The target was tRNA (uracil-5)-methyltransferase from Gammaproteobacteria.

Target sequence: MMAPFSDLVPEVFRSPVSHYRMRAEFRIWHDGDDLYHIIFDQQTKSRIRVDSFPAASELINQLMTAMIAGVRNNPVLRHKLFQIDYLTTLSNQAVVSLLYHKKLDDEWRQEAEALRDALRAQNLNVHLIGRATKTKIELDQDYIDERLPVAGKEMIYRQVENSFTQPNAAMNIQMLEWALDVTKGSKGDLLELYCGNGNFSLALARNFDRVLATEIAKAVGCCCAIQHRS

Starting nanobody: QVQLVESGGGLVQAGGSLRLSCAASGSTDDIIEMGWYRQAPGKQRELVAAIMVFGSTEYGDFVKGRFTISRGNAKNTVYLQMNSLSVEDTAVYYCAAFSFLEDGTQKEYWGQGTQVTVSS

Co-folded model of the target and the binder:
Amino acid sequence: MMAPFSDLVPEVFRSPVSHYRMRAEFRIWHDGDDLYHIIFDQQTKSRIRVDSFPAASELINQLMTAMIAGVRNNPVLRHKLFQIDYLTTLSNQAVVSLLYHKKLDDEWRQEAEALRDALRAQNLNVHLIGRATKTKIELDQDYIDERLPVAGKEMIYRQVENSFTQPNAAMNIQMLEWALDVTKGSKGDLLELYCGNGNFSLALARNFDRVLATEIAKAVGCCCAIQHRS
Amino acid sequence: QVQLVESGGGLVQAGGSLRLSCAASGSTDDIIEMGWYRQAPGKQRELVAAIMVFGSTEYGDFVKGRFTISRGNAKNTVYLQMNSLSVEDTAVYYCAAFSFLEDGTQKEYWGQGTQVTVSS
């Protein structure tokens, strides 16, 4: 009971019941000719096969099926593949990274381009990346733009592959709208430490005179922007 | 072939800390994951922490931020820093490594285990 220390009533925000995660990473397991995603399951305390993941976005689940279908019987694409990373947006774009313990060459690139084109023919708007030790091959690009409708404005955040992002886009919108509401009428300057891709700073700038945001990760596109309200 | 040697186990009082080490030797360039598992008597072996070759980590739910897995400079040694230990952490801790063989099949390797005993 919080009554002895506060008469404030907490606000409760609800996530969608399923499909709320916009990114997911899965180990790939080789079982003879078979190939599938696995995760560590905390209840059984073991690694289990997963062909779908209800917490992940619908696009991630579609890609899980399509990726295995395109890779399982392709001797170039499956060889020493140990992980697939999925990053998706509310605008149904995706960056999919295939992680290998081998060198990636022109043959790999040709097969990956064929897979990308086959996925796009299925209306899966995907950018593929190959990663190996000290090597990264981008077929197109390593980023996608997340578009969040926050309190009547569209906020655009560039999400770069292998960078931290808020995995639940619906909850991110609710957190930003709550923060905007509780800071309404504020004056002065905002300092945000560990801003990531500028998620809170960009949204909250409308409530403050100046904003300074800092981030130490070089791969994150943090904007140390100052925005003045007139 | 990969050989794993654990060290750093022992007896510690509740609330204390230990640091486990696992050194891999042999064909270590083919390792894609190293980690720590534990098994108490009569219990199933469970994941404590794992670290992938590209640096991502995973922890068992019971860790609750108390343990940290890290990789040494040579990438063939992993550490488990264990803080705020309790009696429930008493178990044999095993190092594991997962690698690809030359033919593309996956292989797992296990150490002999090191005993961690937490006294009340």

All structures and binding outcomes below were computed predictions, not measurements.

## Candidate 1: position 100

Threonine was put in place of the binder's Phe100, a CDR3 residue resting against the target's His30, Lys80 and Phe82. The modelled interface deteriorated sharply. No reliable binding arrangement emerged, probably because threonine was too short and polar to cover this patch.

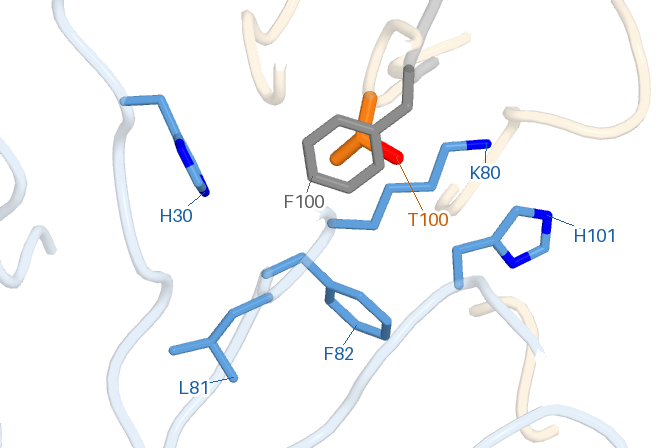
Threonine (new, orange) in place of Phe100 (old, gray), with target residues including His30, Lys80 and Phe82 in blue. Throughout, dashed lines are the polar contacts of just the one model drawn; the text counts only contacts that most of the models share.

## Candidate 2: position 108

Leucine in place of CDR3's Glu108, which had no stable target contact, gave a poorer predicted binder. The leucine only grazed target Lys45, and the nanobody shifted, gaining salt bridges but losing contacts with target Phe40 and Gln42. The harm may therefore have been indirect.

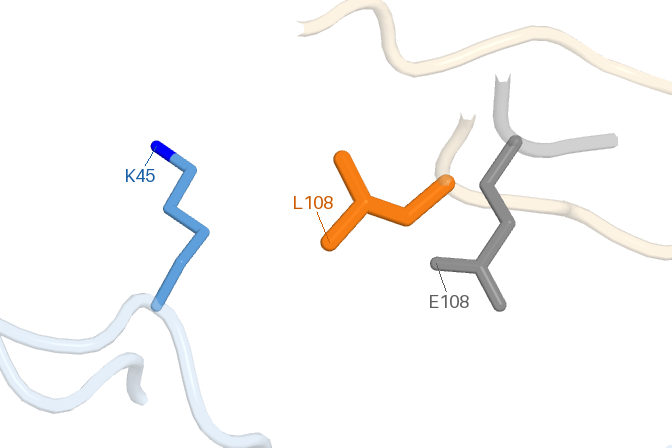
Leucine in place of Glu108, with target Lys45.

## Candidate 3: positions 31 and 32

CDR1 received tyrosine in place of Ile31, which brushed target His101, and serine in place of Ile32, which lay against target Phe82 and His101. Predicted binding was essentially unchanged, and the starting sequence remained the working design. Both positions kept their partners, which may explain the tolerance.

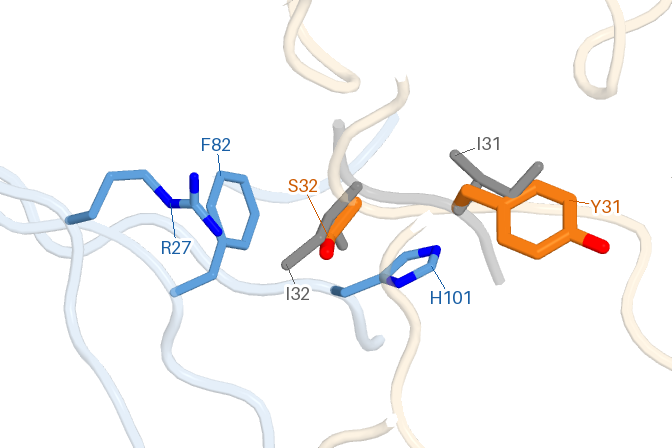
Tyrosine in place of Ile31 and serine in place of Ile32, with target Arg27, Phe82 and His101.

## Candidate 4: positions 54 and 105

This candidate had leucine in place of Phe54 in CDR2 and asparagine in place of Thr105 in CDR3. Phe54 had contacted target Phe82, Leu99, Arg131, Ala132 and Thr133, while Thr105 had no consistent partner. The modelled interface improved, and both mutations entered the working design.

Leu54 kept the same neighbours, suggesting that a ring was unnecessary, and Asn105 hydrogen-bonded to the backbone of target Gly32. Binder Asp30 also gained a salt bridge to target Lys80. Neither mutation could be credited alone.

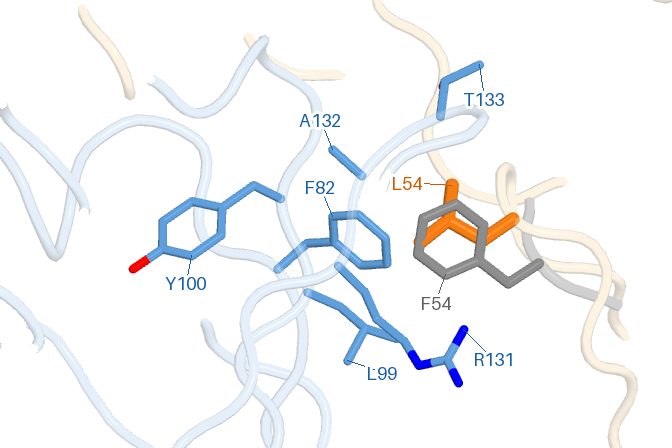
Leucine in place of Phe54, with target Phe82, Leu99, Arg131, Ala132 and Thr133.

## Candidate 5: position 56

With asparagine in place of Ser56, a CDR2 residue lacking any persistent contact, predicted binding stayed about level. The new amide hydrogen-bonded to target Gln83, perhaps only repaying the cost of shedding water. The mutation was not kept.

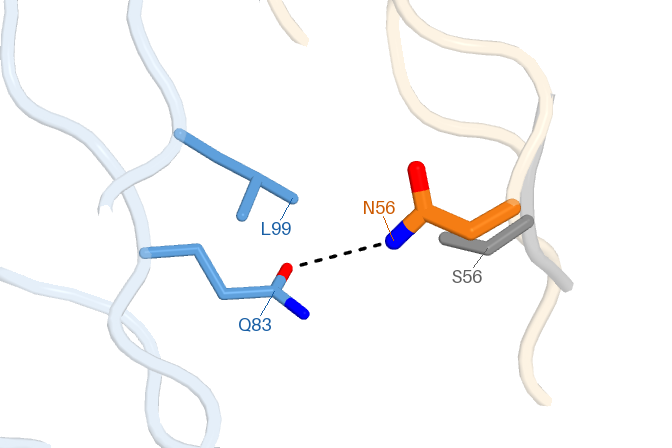
Asparagine in place of Ser56, with target Gln83 and Leu99.

## Candidate 6: position 52

Tyrosine was tried in place of CDR2's Met52, which touched target Arg27 and Phe82. The candidate underperformed in silico. Tyr52 lay against Arg27 and hydrogen-bonded to it but lost Phe82, suggesting that flexible methionine spanned the two better than a rigid ring.

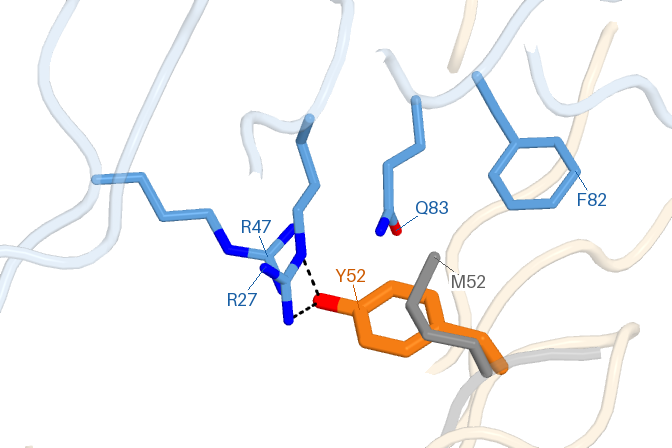
Tyrosine in place of Met52, with target Arg27, Arg47, Phe82 and Gln83.

## Candidate 7: position 104

Glutamine in place of CDR3's Gly104, which skimmed target His30, made no appreciable difference to predicted binding and was set aside. Gln104 met target His79 and hydrogen-bonded to it. Meanwhile the framework rearranged around target Lys45 and lost a contact with target Phe40, possibly cancelling any benefit.

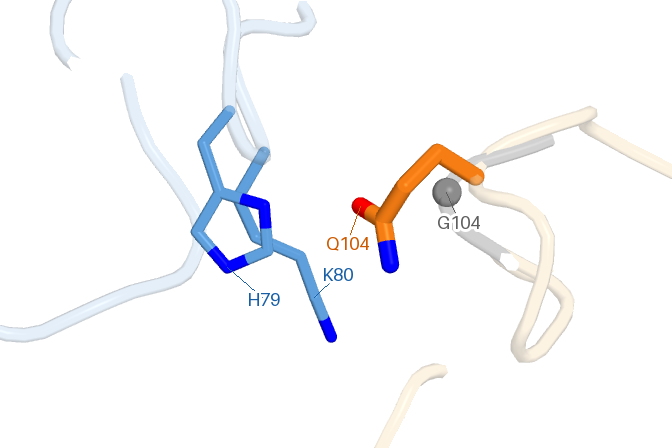
Glutamine in place of Gly104, with target His79 and Lys80.

## Candidate 8: position 54

Valine went in place of the binder's Leu54, which sat among target Phe82, Leu99, Arg131, Ala132 and Thr133. Predicted binding was greatly reduced. Of those partners valine retained only Ala132, so this site apparently required reach as well as hydrophobicity.

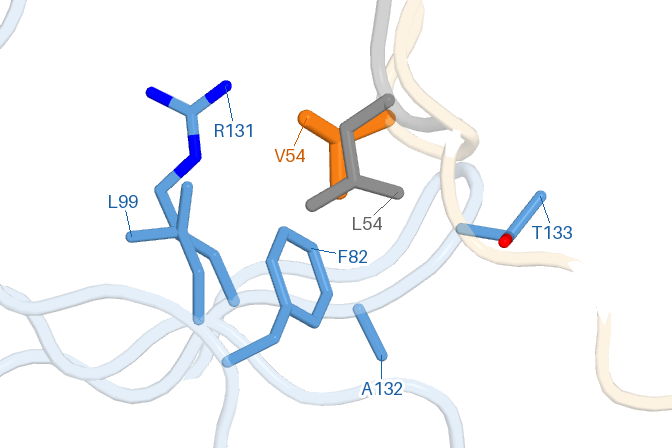
Valine in place of Leu54, with target Phe82, Leu99, Arg131, Ala132 and Thr133.

## Candidate 9: position 100

Leucine was put in place of the binder's Phe100, by then touching target His30, Lys80, Phe82 and His101. This candidate outperformed the working design in silico and replaced it. Leu100 kept His30 and Lys80 and added a hydrogen bond from its backbone to Lys80. Unlike threonine, leucine probably supplied enough nonpolar bulk, while letting the loop settle more favorably than phenylalanine had.

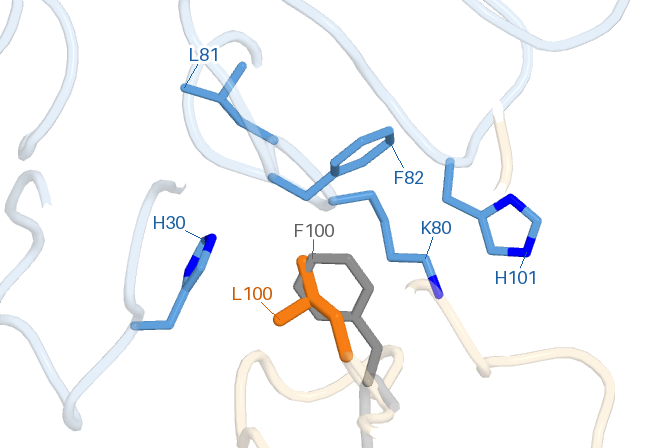
Leucine in place of Phe100, with target His30, Lys80, Phe82 and His101.

## Candidate 10: position 31

Serine in place of CDR1's Ile31, which only lightly met target His101, produced a much poorer predicted binder. The serine's backbone hydrogen-bonded to His101, but binder Glu33 and Tyr37 lost their polar links to target Arg47. Since tyrosine had been tolerated in candidate 3, bulk here may have supported the loop's shape.

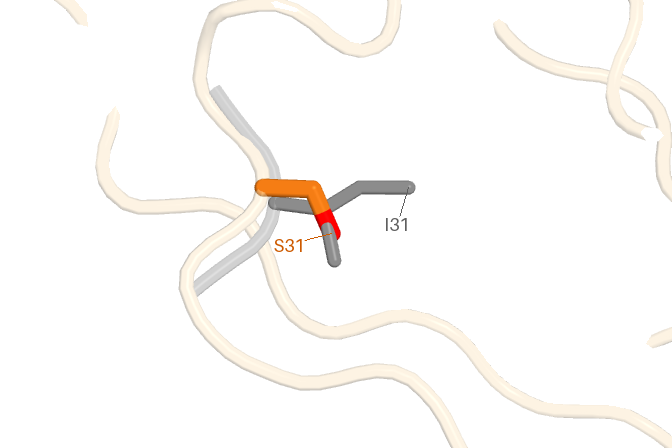
Serine in place of Ile31, with no target residue near enough to show.

## Candidate 11: positions 32 and 106

The binder received tryptophan in place of Ile32, which contacted target Phe82 and His101, and asparagine in place of Gln106, which lay against target Trp29 and His30 and hydrogen-bonded to the latter's backbone. The pair was predicted to impair binding. Trp32 additionally reached target Arg27, while Asn106 kept the hydrogen bond but no longer packed against His30. Either the larger ring or the shorter amide could have been responsible.

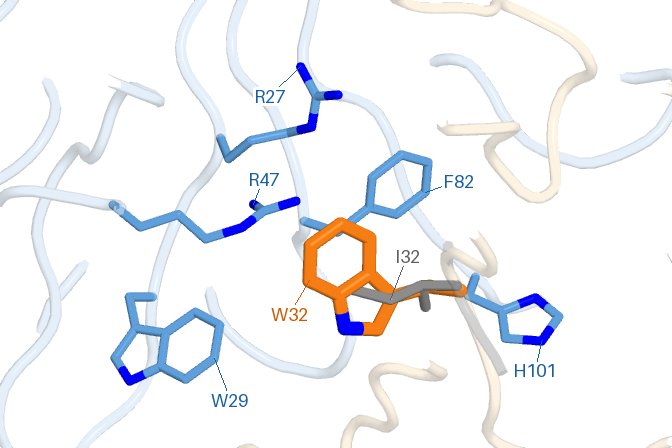
Tryptophan in place of Ile32, with target Arg27, Trp29, Phe82 and His101.

## Candidate 12: positions 52 and 54

CDR2 was given glutamine in place of Met52, a neighbour of target Arg27 and Phe82, and tryptophan in place of Leu54, which touched target Phe82, Leu99, Arg131 and Ala132. The modelled interface deteriorated severely, leaving no dependable placement of the nanobody. Added polarity at 52, crowding at 54, or both were plausible causes.

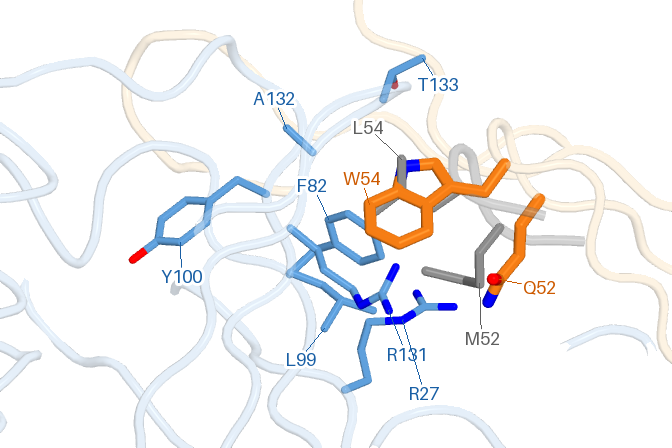
Glutamine in place of Met52 and tryptophan in place of Leu54, with target residues including Arg27, Phe82 and Leu99.

## Candidate 13: position 32

Tyrosine in place of CDR1's Ile32, still lying against target Phe82 and His101, gave a better predicted binder, which became the working design. Tyr32 kept both partners, and its ring may have fitted their flat side chains more closely. Elsewhere, binder Phe98 and Leu100 gained contacts with target Trp29 and Phe82 respectively, and the backbone of binder Ile31 hydrogen-bonded to target His101.

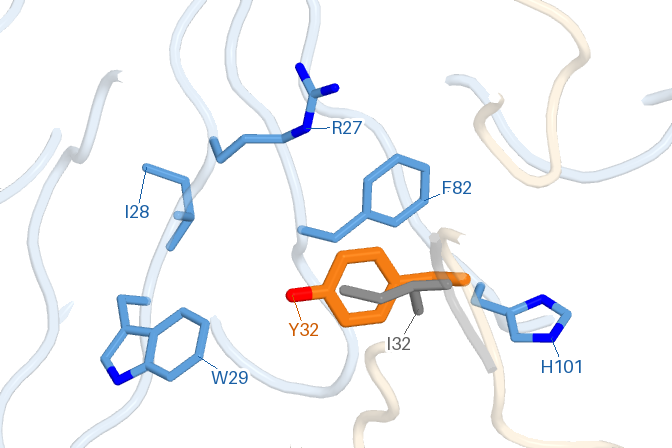
Tyrosine in place of Ile32, with target Arg27, Trp29, Phe82 and His101.

## Candidate 14: position 106

Leucine was tried in place of CDR3's Gln106, which touched target Trp29 and His30 and hydrogen-bonded to the His30 backbone. Predicted binding was drastically reduced, and the complex could not be modelled with confidence. Leucine's side chain cannot form that bond, which had probably anchored the loop.

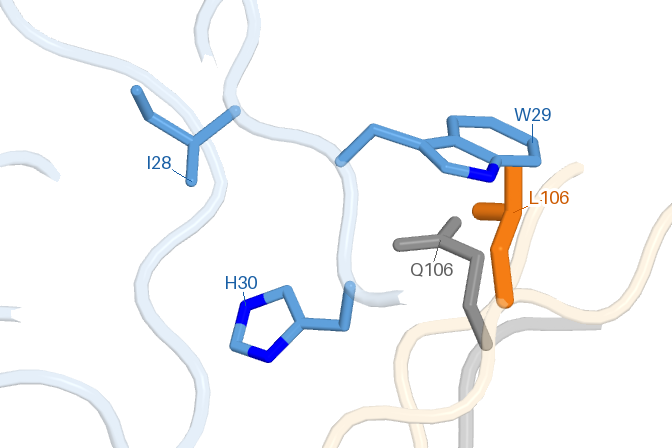
Leucine in place of Gln106, superimposed on the earlier design's pose, with target Ile28, Trp29 and His30.

## Candidate 15: position 54

Arginine went in place of the binder's Leu54, nestled among target Phe82, Leu99, Arg131 and Ala132. The candidate underperformed badly in silico and yielded no trustworthy arrangement. A positive charge was presumably ill suited to a largely nonpolar site bordered by another arginine.

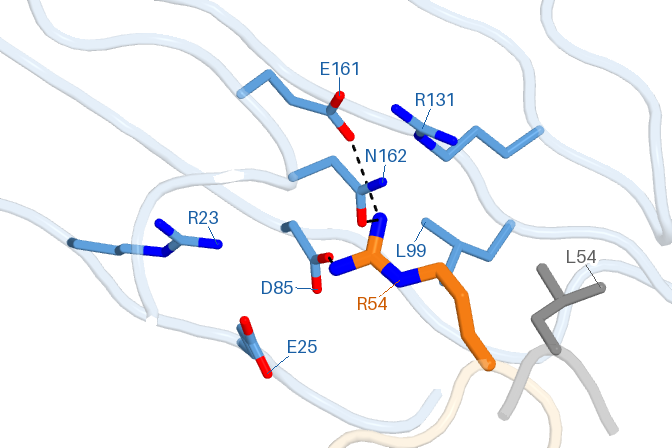
Arginine in place of Leu54, with target residues including Glu25, Asp85, Leu99 and Arg131.

## Candidate 16: position 29

Threonine was put in place of CDR1's Asp29, whose backbone hydrogen-bonded to target His101. Predicted binding was about the same, and the mutation was not adopted. The bond persisted, probably because it did not depend on the side chain.

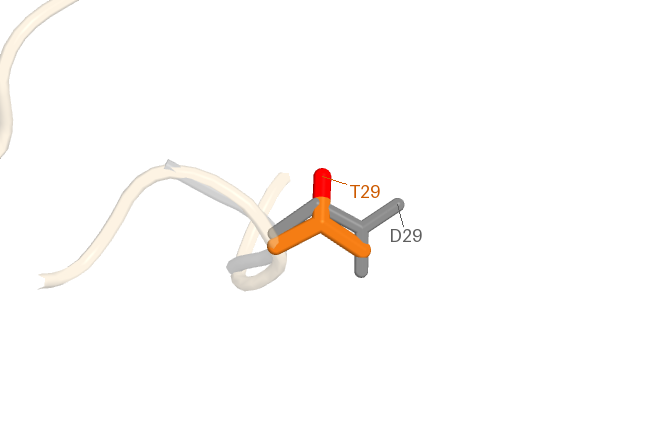
Threonine in place of Asp29, with no target residue near enough to show.

## The resulting design

Candidate 13 was the best overall and a far better predicted binder than the starting nanobody, differing from it by Tyr32, Leu54, Leu100 and Asn105.

Final sequence: QVQLVESGGGLVQAGGSLRLSCAASGSTDDIYEMGWYRQAPGKQRELVAAIMVLGSTEYGDFVKGRFTISRGNAKNTVYLQMNSLSVEDTAVYYCAAFSLLEDGNQKEYWGQGTQVTVSS

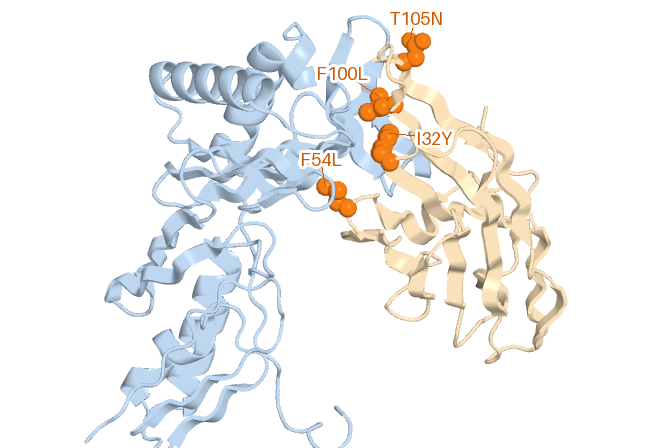
The final complex, with the target pale blue, the binder pale orange and the mutated side chains as orange spheres.

The predictions favored a binder that surrounded target Phe82 with well-fitted, largely nonpolar side chains: tyrosine at 32, flexible methionine at 52, valine at 53, and leucines at 54 and 100. They also favored bulk at 31 and a glutamine at 106 to bond with the backbone of target His30. Binder Asp30, Glu33, Glu46 and Glu58 formed salt bridges with the target's lysines and arginines, although none was tested by mutation.

The predictions argued against short side chains at 31, 54 and 100, positive charge at 54, tyrosine at 52, and leucine at 106 or 108. Extra hydrogen bonds from positions 56 and 104 brought no predicted gain, so fit within the central patch appeared to matter more than new contacts around it.